Designing a minibinder for an AlpA family phage regulatory protein

This site on an AlpA family phage regulatory protein from Burkholderiaceae poses a mixed chemical problem. A tryptophan and a few small nonpolar residues lie among arginines, lysines and serines, so a binder has to cover a greasy patch while accommodating neighbors that are comfortable in water. All structures and binding effects described here come from computation, and none has been measured.

The target sequence is: MSASPQGRGLRPKQAANHIGISVASLWRYARNRDDFPRPVKLSEGVTIFFEGELNDWLAKQATRARAA

The starting design, a minibinder of 94 residues, is: SPEEGRDFDEAADKIFKILKSRLGDNFTDSMAENLVKVMSGDAEAIEAFLRKAIGKIKAVSDADIEEIVEEAMPIVRRYIRRRRRRRRRAAAAQ

The binder meets the target with its first two helices and the loop between them. Each step makes one or more swaps in the running best, the top binder design up to that point.

What does D29N do? Binder D29, early in helix 2, forms a salt bridge with target R11, rests against P12, G45 and T47, and hydrogen bonds to the target backbone. The variant scores below the starting design, which stays. No reliable pose emerges, so the new contacts are unknown, but asparagine keeps the shape while dropping the charge, which suggests that the pairing with R11 matters.

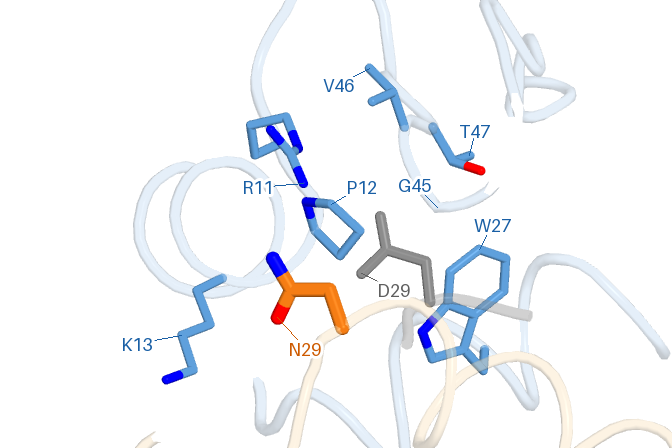
Binder swap D29N, with the old side chain gray, the new one orange, and target R11, P12, K13, W27, G45, V46 and T47 blue. Here and below, any dashes link polar atoms that lie close in one sampled model; only those that persist from model to model count as bonds in the text.

How does A32Q fare? Binder A32, in helix 2, only grazes target W27. The swap is predicted to strengthen binding and enters the running best. Glutamine both lies against W27 and hydrogen bonds to it, so its extra reach and its amide probably put unused space to work.

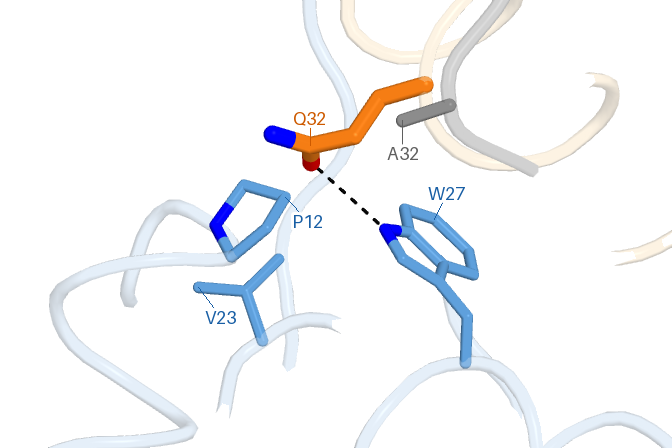
A32Q beside target P12, V23 and W27.

What about D9S+D29N? Binder D9, in helix 1, hydrogen bonds to target S25 and pairs with R28, while binder D29 pairs with target R11. The result is a large predicted loss, and the pair is dropped. The model cannot place this binder with confidence. Removing two acids that face arginines is a plausible cause, though the share of each is uncertain.

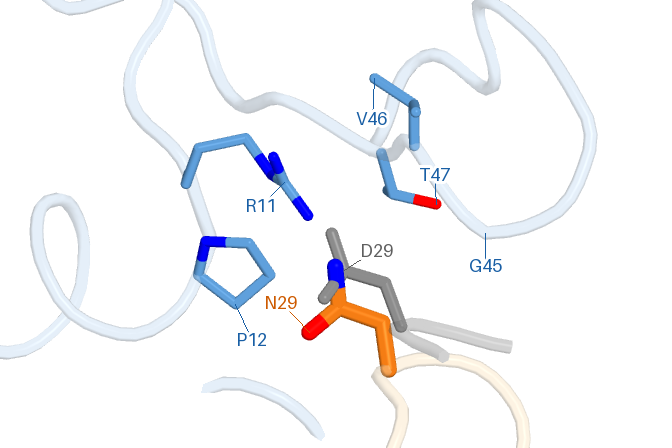
The D29N swap with target R11, P12, G45, V46 and T47.

What happens with K20D? Binder K20, in helix 1, has no lasting contact with the target. Predicted affinity is much higher, and D20 is carried forward. The aspartate has no steady partner either, and binder T28 and D29 stop resting on target G45, so direct contacts do not explain the gain. One possibility is that a negative charge suits this positively charged site better, even at a distance.

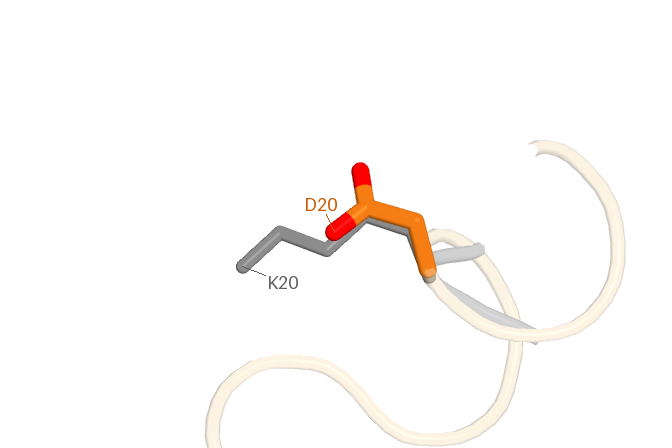
K20D, with the old binder overlaid on the new pose and no target residue near enough to draw.

Does S30D+S40D change the picture? Both serines are in helix 2, where binder S30 hydrogen bonds to the backbone of target E44 and binder S40 has no regular partner. The predicted effect is positive, and both swaps stay. D30 now forms a salt bridge with target K41, and D40 forms one with target R31. Either or both could account for the gain.

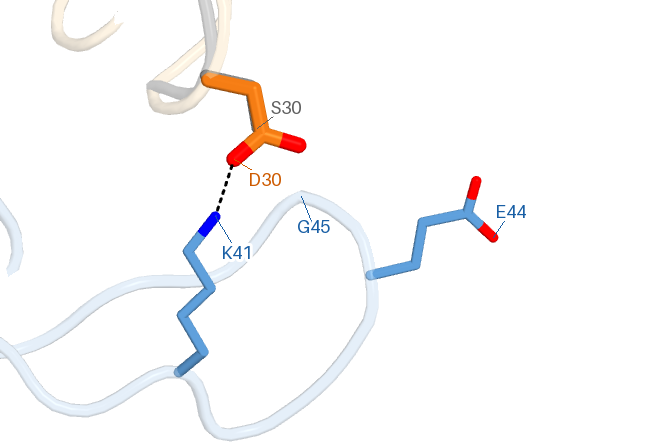
S30D near target K41, E44 and G45.

What comes of D13Q? Binder D13, in helix 1, hydrogen bonds to target S22. This swap is predicted to weaken binding and is set aside. Glutamine still touches S22 but makes no hydrogen bond, so the short, charged aspartate seems the better match for that hydroxyl.

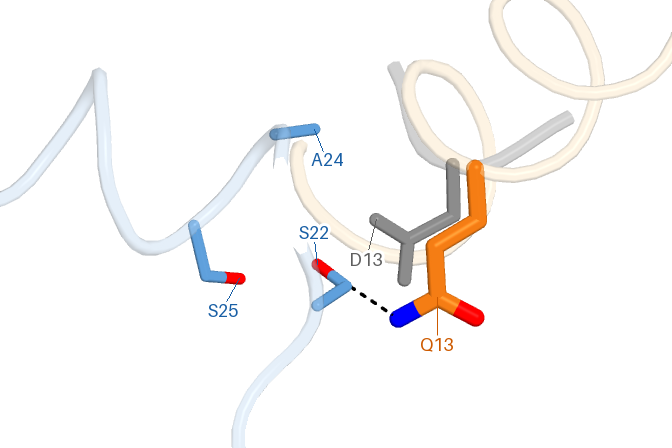
D13Q alongside target S22, A24 and S25.

How does the design respond to F8W+F16D? In helix 1, binder F8 leans on target R28, and binder F16 covers target V23, A24 and W27. The pair scores below the running best and is discarded. W8 reaches target A24 as well as R28, while D16 only brushes target K13 and V23. Trading a ring for a charge over a nonpolar patch is probably costly, but neither swap is tested alone.

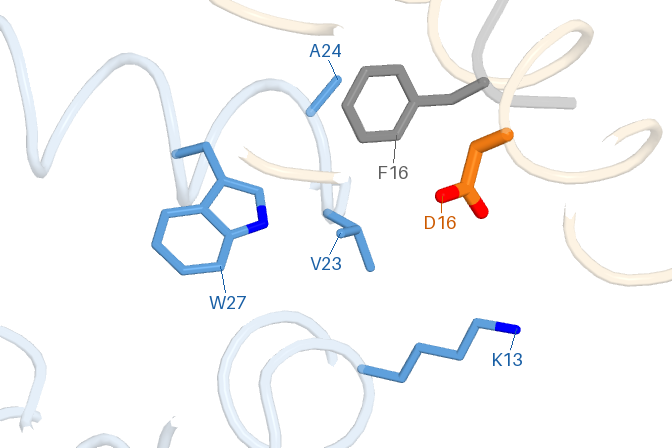
F16D with target K13, V23, A24 and W27.

What does F27D bring? Binder F27 sits in the loop between the helices, with no steady hold on the target. Predicted affinity is much lower, so phenylalanine remains. Yet the aspartate adds contacts with target G45 and V46, and binder D13 and D30 gain hydrogen bonds to the target backbone. The contacts leave the loss unexplained. Perhaps the ring supports the binder's own fold.

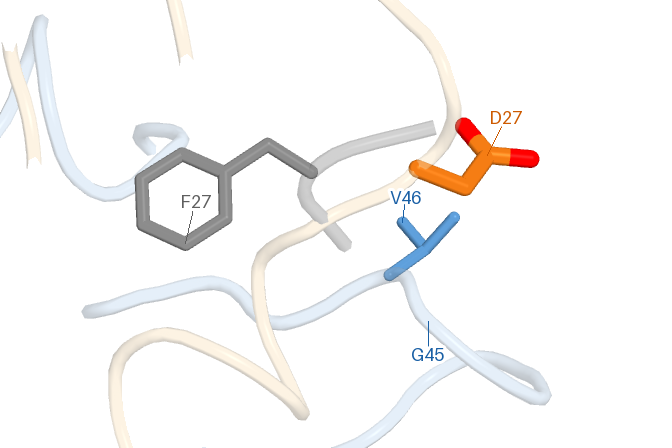
F27D by target G45 and V46, with the old binder overlaid on the new pose.

Where does D9G lead? Binder D9 still engages target S25 and R28. Predicted affinity is essentially unchanged, and the running best keeps D9. Glycine makes no lasting contact, and binder F16 slips off target W27. The aspartate's bonds may add little on balance, as often happens when polar groups can interact just as well with water.

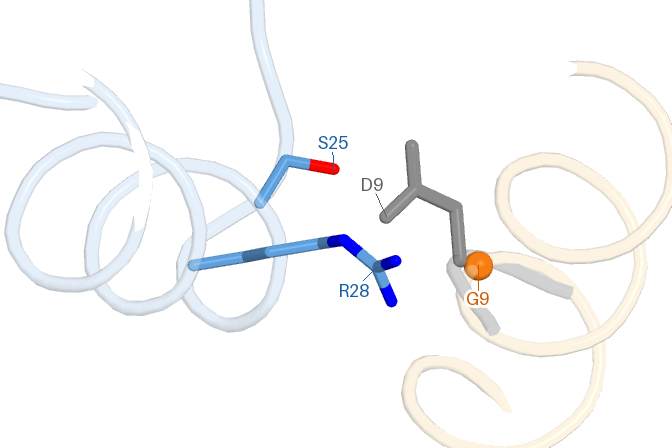
D9G next to target S25 and R28.

What is the effect of F16L+D20K? Binder F16 lies across target V23, A24 and W27, and binder D20 now sits just within reach of target K13. Together the swaps give a predicted loss, and neither is kept. Leucine holds only V23, and the restored lysine finds no partner. Reduced packing and a less suitable charge could both contribute.

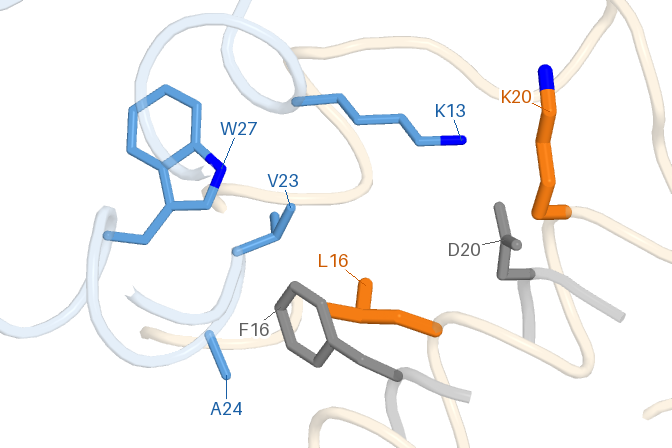
F16L+D20K with target K13, V23, A24 and W27.

And D20E? Binder D20 has only its glancing contact with target K13. The variant scores level with the running best, so D20 stays. Glutamate makes no steady contact, which fits the idea that charge matters more than exact shape at this position.

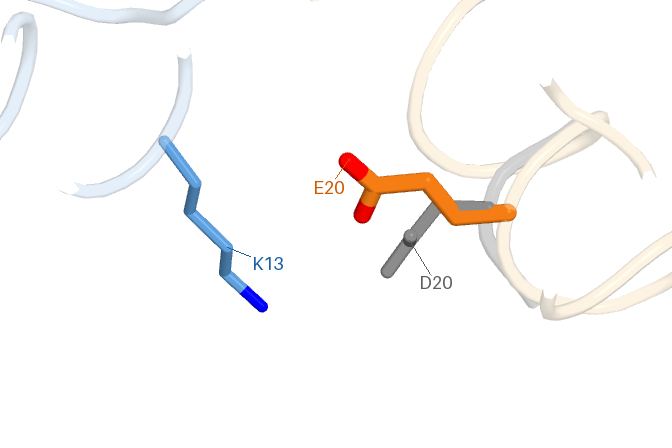
D20E near target K13.

How does E33V turn out? Binder E33, in helix 2, lies against target W27 and forms a salt bridge with K41. The predicted effect is neutral, and E33 is retained. Valine keeps the W27 contact and gives up the bridge, which may be dispensable because binder D30 also pairs with target K41.

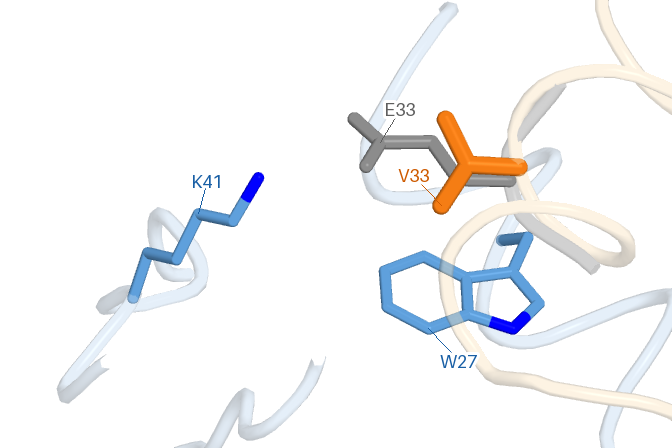
E33V beside target W27 and K41.

What follows from F16I? The binder's ring here spans target V23, A24 and W27. Predicted affinity is about the same, and the running best stands. Isoleucine touches only V23, while binder T28 and D29 pick up contacts with target G45 and binder D13 loses its bond to target S22. An aromatic ring is apparently not essential here.

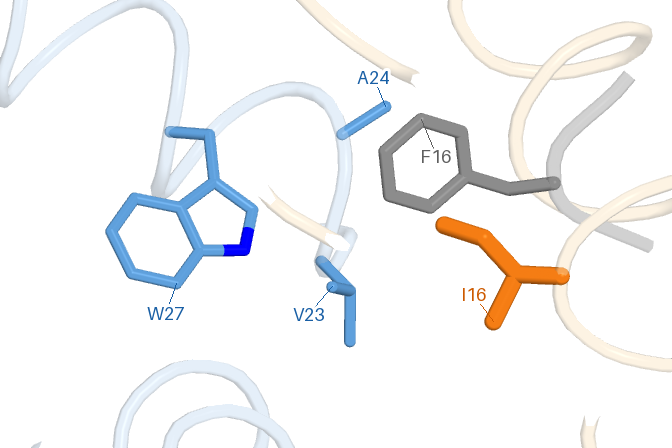
F16I with target V23, A24 and W27.

What does Q32N+E33K do? Binder Q32 and E33 both rest on target W27, with Q32 hydrogen bonding to it and E33 pairing with target K41. The pair scores far below the running best and is dropped. N32 keeps the hydrogen bond but loses the packing, and K33 keeps the packing but loses the bridge. Since valine gives up that bridge at no predicted cost, likelier causes are the shorter amide, a positive charge near target K41, or both.

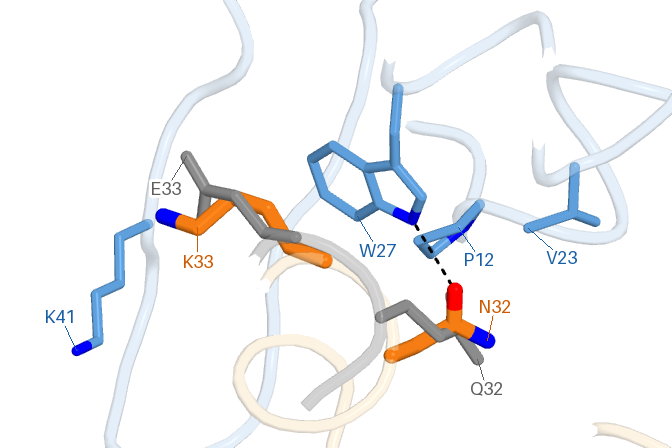
Q32N+E33K among target P12, V23, W27 and K41.

How does D9L+F16I compare? Binder D9 bonds to target S25 and R28, and binder F16 covers the nonpolar patch. There is no clear predicted gain or loss, so nothing is carried forward. L9 settles against target A24 and S25, and I16 against target V23 and A24. This agrees with the tolerance seen for D9G and F16I separately.

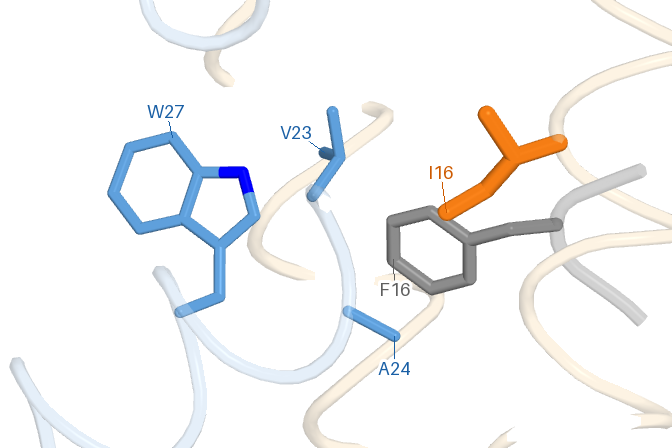
The F16I swap of this pair, with target V23, A24 and W27.

What about F16L alone? Again the starting point is binder F16 on target V23, A24 and W27. The predicted effect is negative, and F16 stays. Leucine keeps V23 and A24 and loses W27, but isoleucine loses W27 too without a penalty, so that contact cannot be the whole explanation. The different branching of the two side chains may matter.

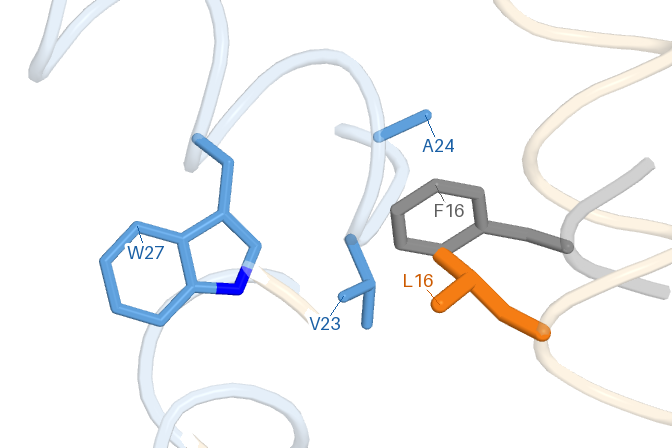
F16L against target V23, A24 and W27.

What happens with A12G+F16I? Binder A12, in helix 1, lightly touches target A24, one turn from binder F16 on the nonpolar patch. The combination is predicted to weaken binding and is left out. G12 still skims target A24, and I16 contacts target V23 and A24. Because F16I alone is neutral, suspicion falls on the glycine, at least in this pairing, perhaps because it makes the helix less stable.

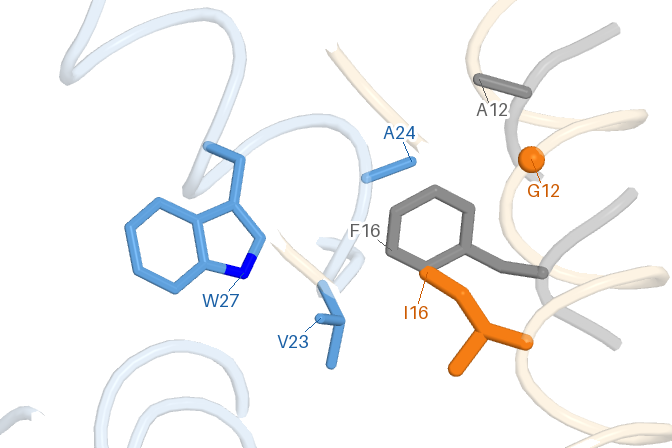
A12G+F16I with target V23, A24 and W27.

The best design overall carries K20D+S30D+A32Q+S40D. It scores far above the start, and its interface is predicted with confidence.

Its sequence is: SPEEGRDFDEAADKIFKILDSRLGDNFTDDMQENLVKVMDGDAEAIEAFLRKAIGKIKAVSDADIEEIVEEAMPIVRRYIRRRRRRRRRAAAAQ

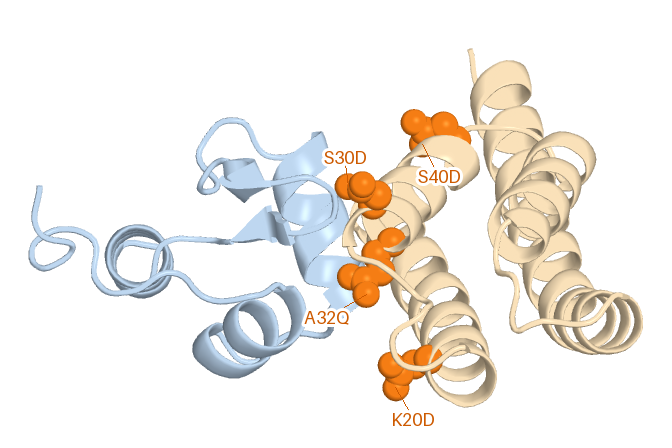
The whole final complex, with the target pale blue, the binder pale orange and the side chains that differ from the start as orange spheres.

For this target, the predictions favor a binder that covers the nonpolar patch and surrounds it with acids. Binder D29 faces target R11, and binder D30 and D40, tested only together, face target K41 and R31. Binder position 20 favors either aspartate or glutamate, even without a steady partner. In the center, the predictions prefer glutamine at binder position 32 against target W27, and phenylalanine or isoleucine at position 16 over target V23, with aspartate at position 13 for target S22. Binder F8, V36 and K37 add packing, though their individual worth is untested, while positions 9 and 33 can give up their salt bridges.

The predictions argue against neutralizing binder D29, putting leucine at position 16 or having lysine at position 20. Less directly, from paired swaps, they disfavor aspartate at 16, glycine at 12, and a shorter amide at 32 together with lysine at 33. They also favor keeping binder F27, where an aspartate adds target contacts and still brings a large predicted loss.